# Fitting a nanobody to a winged helix surface

How do you grip a helix that offers glycine at one turn and tryptophan at the next? Glycine leaves backbone exposed, tryptophan presents a broad aromatic face, and the polar groups nearby need partners if they are to give up their water. That is the problem posed by our target, a winged helix-turn-helix domain-containing protein from Syntrophoarchaeum.

Here is the target: MEERIGITAGKVWHLLSERGELALTNIVKEIDEPPSMVYMAIGWLAREGKLEFMASRRGRGQRVVLKGW

And here is the starting nanobody: QVQLQESGGGLVQPGGSLRLSCSASGSSISLYVMGWYRQALGKQRELVANITSGSITRYIDSVKGRFTISRDNAKNMVYLQMNSLKPEDTAVYFCNAETVSLGKFAGFYDYWGQGTQVTVSS

This is the structural model for those sequences.
Amino acid sequence: MEERIGITAGKVWHLLSERGELALTNIVKEIDEPPSMVYMAIGWLAREGKLEFMASRRGRGQRVVLKGW
Amino acid sequence: QVQLQESGGGLVQPGGSLRLSCSASGSSISLYVMGWYRQALGKQRELVANITSGSITRYIDSVKGRFTISRDNAKNMVYLQMNSLKPEDTAVYFCNAETVSLGKFAGFYDYWGQGTQVTVSS
Repeated sequence: MEERIGITAGKVWHLLSERGELALTNIVKEIDEPPSMVYMAIGWLAREGKLEFMASRRGRGQRVVLKGW
Repeated sequence: QVQLQESGGGLVQPGGSLRLSCSASGSSISLYVMGWYRQALGKQRELVANITSGSITRYIDSVKGRFTISRDNAKNMVYLQMNSLKPEDTAVYFCNAETVSLGKFAGFYDYWGQGTQVTVSS
């Protein structure tokens, strides 16, 4: 479990590094891991202070970037 | 692990230009978020510019329009072109590399160079 979360967190971090800002739902769709694993990985990254979350332009959902962007 | 070495610092008059280089060894920088930070005497180290693995750039407001960060993954180099230099740009400039390991377990890795002095003075 913990090893899988860490691997998935790496995938999310590198996706954001490559793409910049993404909608939370698009991150879940693009990572080839179960959605529950992707959300746990995003939570792990957030707890580690590696992400920033922003409101969508349309005011629904969240967008995500690497911290400091 | 990556090792970083900065070069290109020096003494320059206000309005002048310098190009800082960061040479990376030990690993390819292609998967790293690369950055330049600076620390003026008596102050905390501050971000100057970052560039992601996808070449997305960010600058602090005080350097926008004057500084340009770039990367050359083939040469394993990162650059900071500094134009229209001001006395307040005087600082030690550090190259930084950040990544996440994808191996057996994820780890956050953050590497720093030794710094290069930039002095802007009459």

Every structure and effect we discuss is a model's prediction, and none has been checked by experiment. Residues are numbered sequentially along each chain, without an antibody numbering scheme. Each round makes substitutions in the best nanobody so far, which we call the template, and is judged against it.

## The binding loops, from target W44 to W69

Round 1 makes T52I, G54D and R58Y in CDR2, the second binding loop. Binder T52 and G54 hydrogen-bond with the backbone of target S17, while T52 and R58 lie against target W69. Predicted affinity falls sharply, and the variant cannot be placed reliably. Isoleucine lacks threonine's hydroxyl, which may matter, but we cannot separate the three changes.

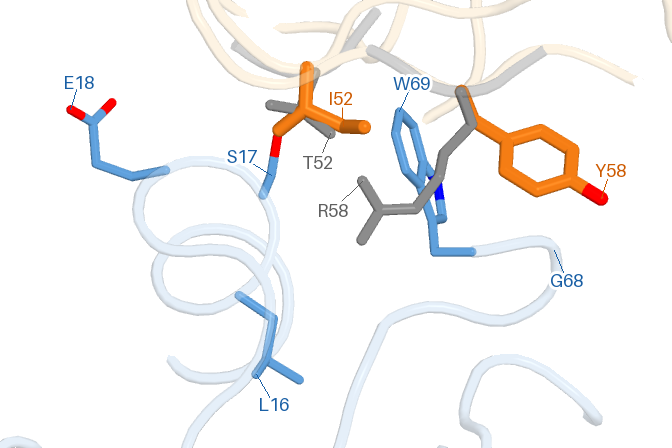
R58Y and T52I are overlaid on the template's pose near target S17 and W69, with old side chains gray, new ones orange and target residues blue. Here and below, any dashes link polar atoms that lie close in one sampled model; a bond that most other predictions lack is treated as absent in the text.

Round 2 turns to CDR3 with T99A, L102K and F108L. T99 touches target W13, L102 covers target G10 and H14, and F108 nestles among target W44, L45, E48 and K50. The result is a steep fall in predicted affinity, with no dependable pose. Losing an aromatic ring beside target W44 is one plausible cost.

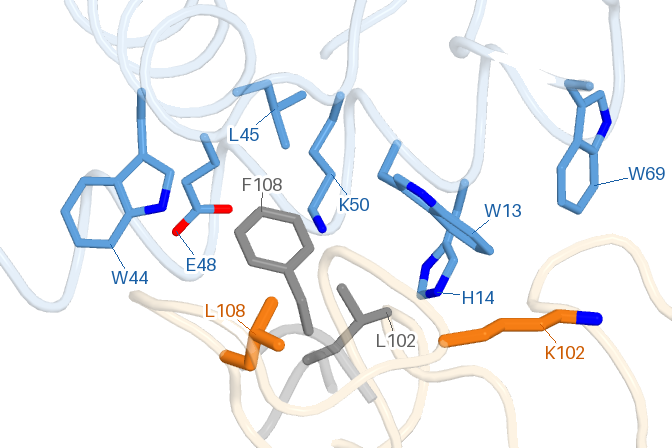
F108L and L102K appear with target W13, H14, W44 and L45.

In round 3 we have V33Y, L102D and K104R. V33, in CDR1, meets target W13; L102 meets target G10 and H14; and K104 rests against target E3. Predicted affinity falls. The binding geometry is uncertain, so crowding of W13 by the tyrosine is only a guess.

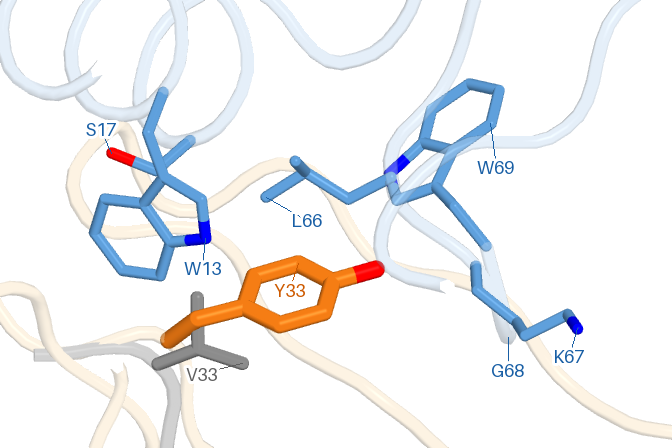
V33Y is shown near target W13, S17 and W69.

Round 4 pairs L31V with R58D. L31, in CDR1, just brushes target W13 and H14, while R58 leans on target W69. Predicted affinity falls a long way, and no clear pose emerges. Perhaps short, negative aspartate cannot replace arginine, whose flat, positive tip generally suits an aromatic neighbour.

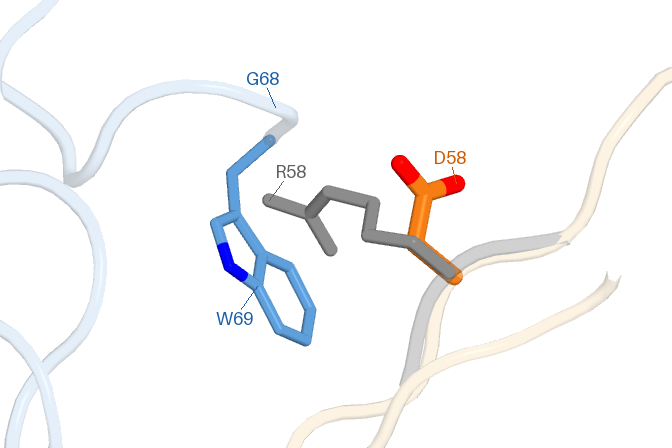
R58D is overlaid on the template's pose beside target G68 and W69.

Round 5 combines G54R, at the backbone hydrogen bond with target S17, and F108L, beside target W44 and L45. We see a large fall in predicted affinity and no trustworthy placement. Either could be responsible: glycine allows backbone shapes that arginine resists, and leucine covers less surface than phenylalanine.

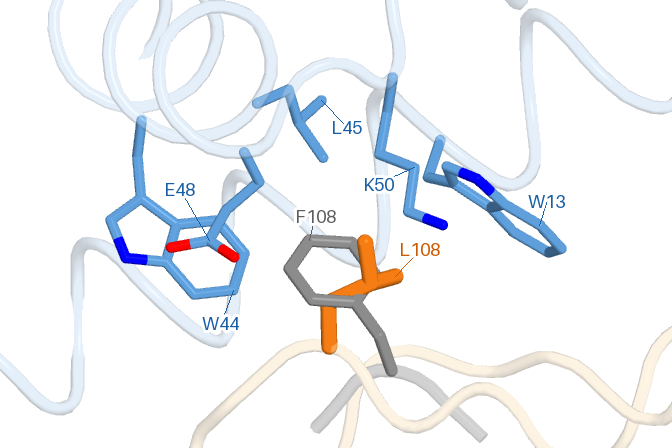
F108L is drawn with target W44, L45, E48 and K50.

## Along the helix bearing target W13 and S17

Round 6 makes S53R alone. This CDR2 serine hydrogen-bonds to target S17 through both backbone and side chain. Predicted affinity falls. Although the new contacts are unresolved, the substitution is isolated, and we can infer that a small hydroxyl suits this spot better than a long cation.

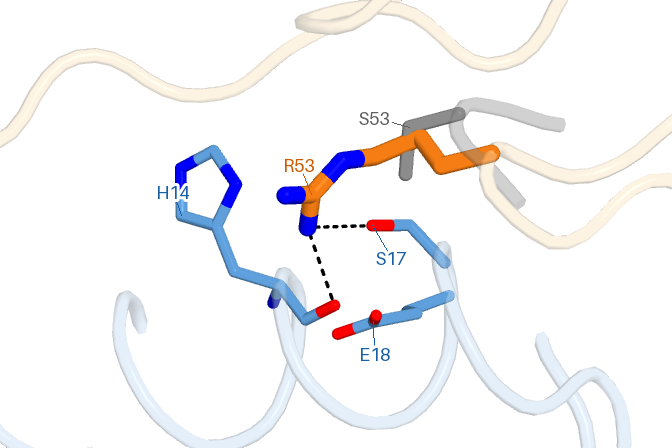
S53R is shown with target H14, S17 and E18.

Round 7 brings T57F and T99W. T57 grazes target W69, and T99 sits against target W13. Here predicted affinity falls, leaving no convincing pose. A tryptophan may be too bulky at 99, though the phenylalanine could contribute.

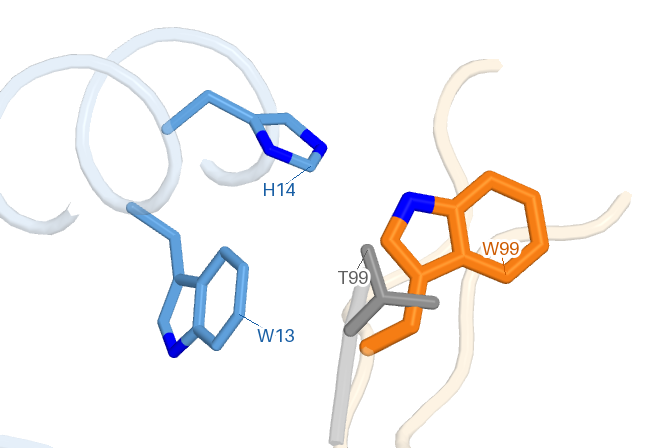
T99W appears beside target W13 and H14.

For round 8, take G54R, where the backbone bonds to target S17, and T99V, next to target W13. Predicted affinity falls heavily, and the complex is poorly defined. Every variant replacing G54 has now fared badly, suggesting that this turn needs glycine, although each carries other changes.

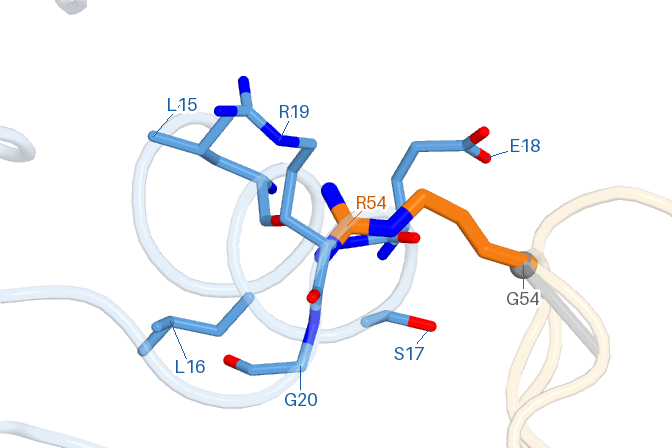
G54R is overlaid on the template's pose near target S17, E18 and R19.

Round 9 makes L31Y, L102F and F108I. The original residues skim target W13 and H14, cover target G10 and H14, and occupy the patch around target W44, respectively. Predicted affinity falls, without a reliable structure to explain why. Simply keeping these positions hydrophobic appears insufficient.

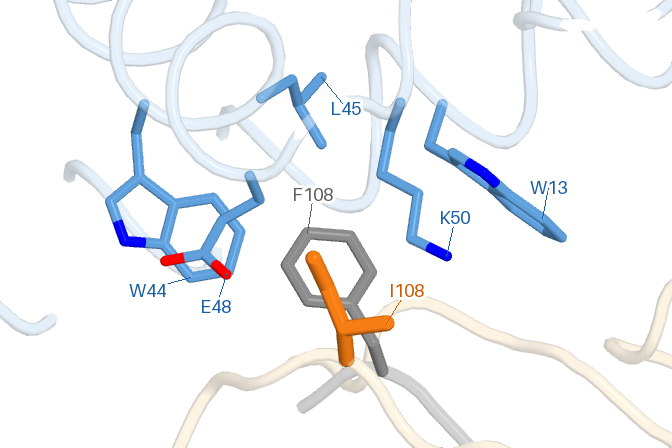
F108I is shown among target W13, W44, L45 and K50.

Round 10 joins L31D, at the fringe of target W13 and H14, with S53F, at the hydrogen bonds to target S17. There is a fall in predicted affinity, and the pose is unsettled. As with S53R, losing the serine hydroxyl is a reasonable suspect.

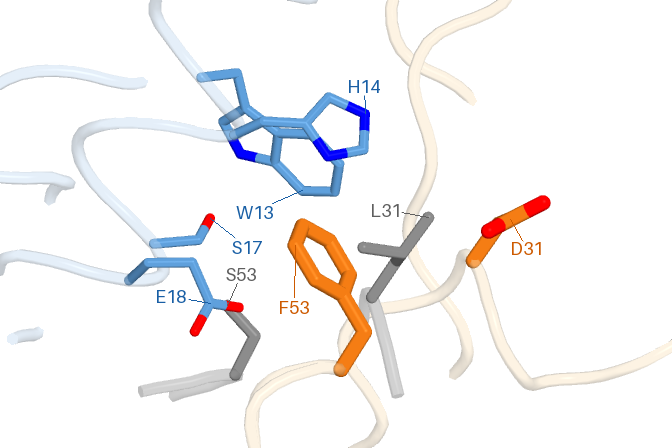
S53F and L31D appear with target W13, H14, S17 and E18.

## CDR3 and CDR2, from target G6 to S17

Round 11 is G103S, at a CDR3 position that only grazes target I7. Predicted affinity rises, and S103 enters the template. Serine makes the same glancing contact, so the contacts do not explain the gain. It might restrain the loop's flexibility.

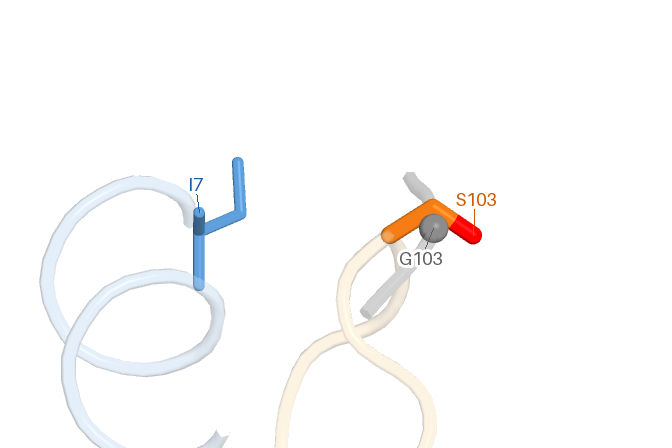
G103S is drawn beside target I7.

Round 12 makes S53G and V100L. S53 bonds to target S17, while V100 touches target G10 and W13 and hydrogen-bonds through its backbone to target H14. Predicted affinity falls steeply, with no credible pose. The missing serine hydroxyl again offers an explanation, and we cannot judge leucine separately.

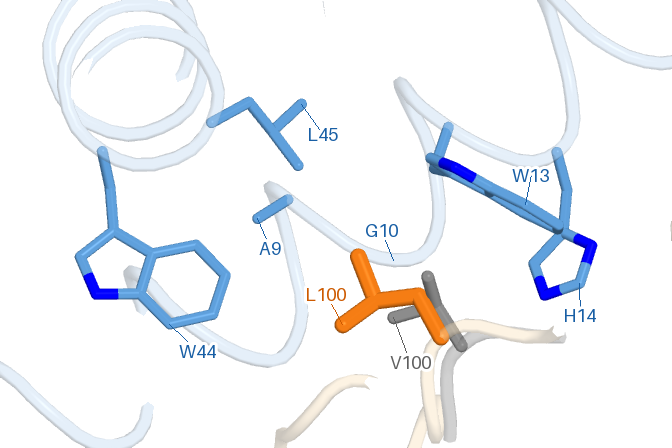
V100L is shown with target G10, W13, H14 and W44.

Round 13 makes V100A and L102E, replacing the valine against target G10 and W13 and the leucine against target G10 and H14. Predicted affinity rises, and both are carried forward. A100 keeps the W13 contact and the backbone bond to H14. E102 retains leucine's neighbours and adds target K11, while binder F108 gains target W13. Glutamate may benefit from the lysine's positive charge, although no salt bridge is modelled.

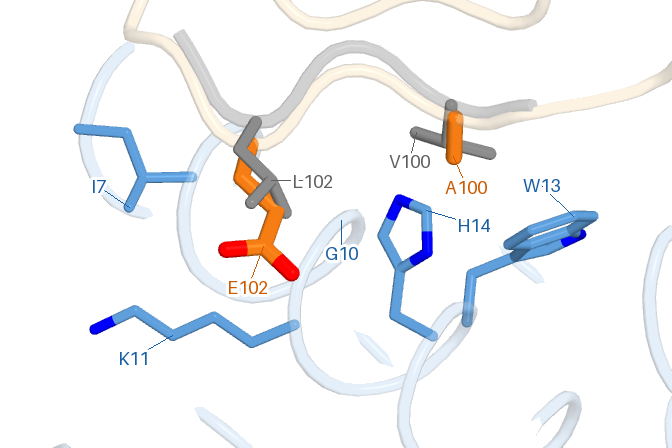
L102E and V100A appear with target G10, K11, W13 and H14.

Round 14 makes T52D alone, at the threonine that began with a hydrogen bond to the backbone of target S17 and contact with target W69. The fall in predicted affinity is large, and the placement is unreliable. Aspartate normally cannot donate a side-chain hydrogen bond, and its charge is probably costly to bury here.

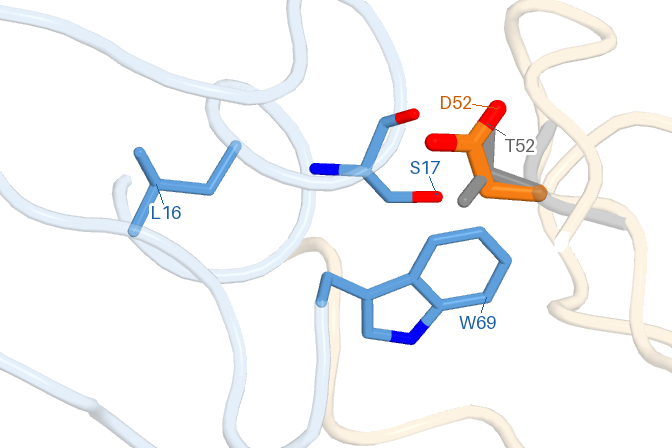
T52D is overlaid on the template's pose near target L16, S17 and W69.

Round 15 combines E102L with A106L. E102 lies against target G10, K11 and H14, and A106 against target G6 and W44. We get a rise in predicted affinity, so the template takes both leucines. L102 keeps the same partners, while L106 adds target A9. Fuller hydrophobic packing at 106 is a plausible cause, though not isolated, and a negative charge at 102 seems dispensable.

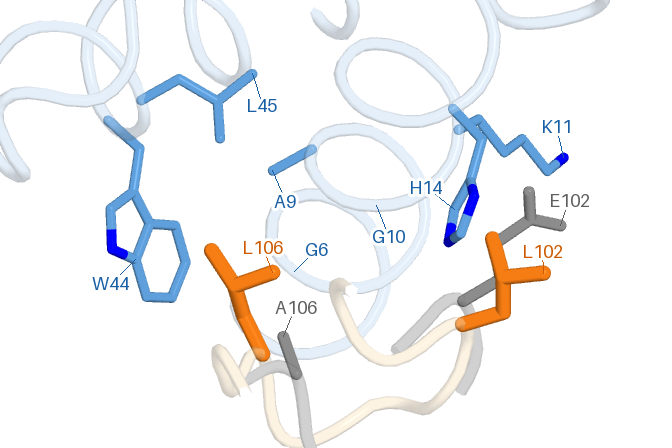
E102L and A106L are shown with target G6, A9, G10, K11, H14 and W44.

Round 16 tries T99N, where the template's threonine now only skims target W13 and H14. Predicted affinity falls. Yet asparagine gains a hydrogen bond to H14, so the contacts alone do not account for this. The new bond may fail to repay the cost of stripping water from an amide.

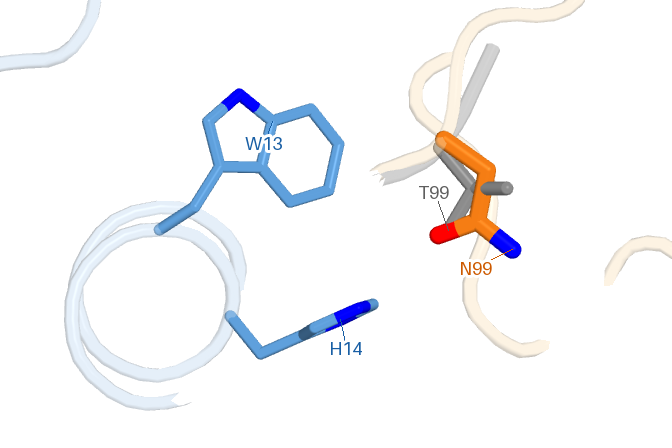
T99N is drawn with target W13 and H14.

## Around target W69 and W13

Round 17 makes R58F and S101Y. In this template, R58 contacts target G68 and W69 and hydrogen-bonds to the G68 backbone; S101 scarcely reaches target G10. Predicted affinity falls. F58 holds no persistent contact, and Y101 remains marginal. The likeliest reading is that arginine's reach and hydrogen bonding are lost with nothing in return.

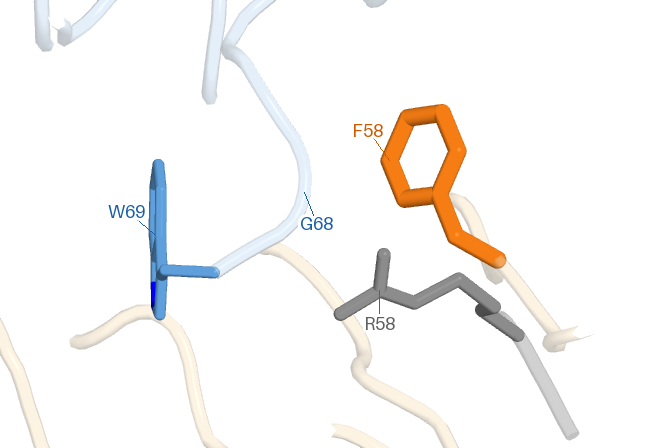
R58F appears near target G68 and W69.

Round 18 makes N50F, I56H and A100F. Binder N50 and I56 both touch target W69, while A100 touches target W13 and bonds through its backbone to target H14. Predicted affinity rises sharply, and all three join the template.

The pose shifts. F50 spreads over target K67, G68 and W69. H56 hydrogen-bonds to the backbone of target E18 and R19 and rests against R19 and G20. F100 keeps its backbone bond and spans target G6, G10, W13 and W44, where the glycines plausibly leave room for a ring.

Elsewhere, binder framework residue L47 reaches target G68 and W69. Binder R58 trades its G68 contacts for a salt bridge with target E52, and binder T52 lets go of W69. With so much moving together, no single substitution earns the credit.

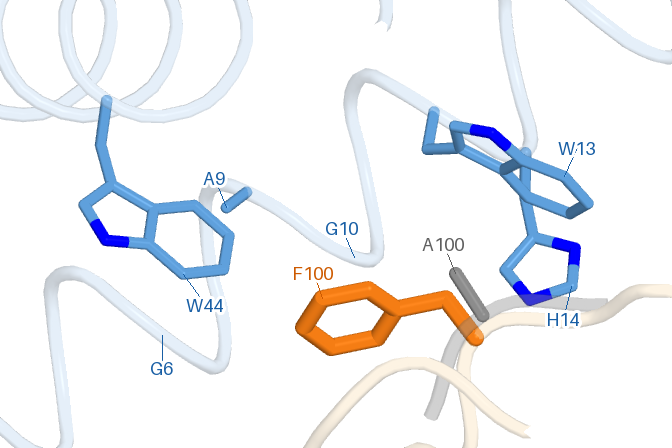
A100F is shown among target G6, G10, W13, H14 and W44.

## The interface as a whole

The round 18 design is the best overall, with predicted affinity far above the start and a confidently modelled interface. It carries N50F, I56H, V100F, G103S and A106L, while position 102 is back to leucine.

Here is its sequence: QVQLQESGGGLVQPGGSLRLSCSASGSSISLYVMGWYRQALGKQRELVAFITSGSHTRYIDSVKGRFTISRDNAKNMVYLQMNSLKPEDTAVYFCNAETFSLSKFLGFYDYWGQGTQVTVSS

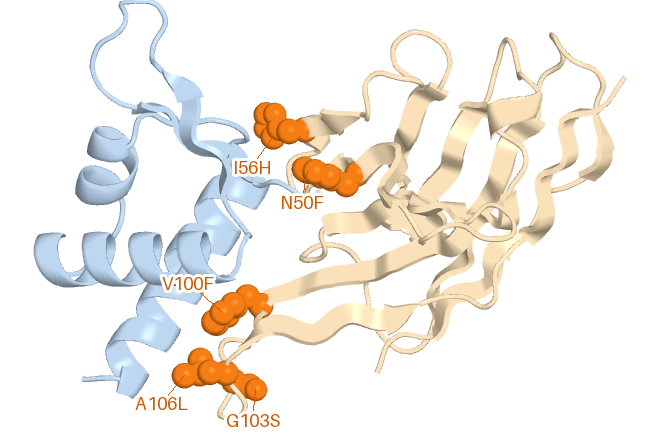
The final complex shows the target in pale blue and the binder in pale orange, with side chains that differ from the start as orange spheres.

So what does this target want? In CDR3, the predictions favor hydrophobic cover for the target's glycines and tryptophans: aromatic rings at binder positions 100 and 108 against target W13 and W44, and leucines at 102 and 106 over target G10 and G6. Glutamate is also tolerated at 102. Binder V33 and T99 flank W13, binder E98 pairs with target K50, and serine is preferred to glycine at 103.

In CDR2, they favor keeping the small residues T52, S53 and G54, which hydrogen-bond with target S17. Around these, the favored combination has histidine at 56 for the target's exposed backbone, an aromatic ring at 50 against target W69, and arginine at 58 reaching target E52.

The clearest things to avoid, from single substitutions, are aspartate at 52, arginine at 53 and asparagine at 99. Replacing G54, R58 or F108 also looks unfavorable, though that evidence comes only from combinations. Overall, the predictions favor preserving the compact hydrogen-bonding turn and adding bulk where the target's glycines leave space.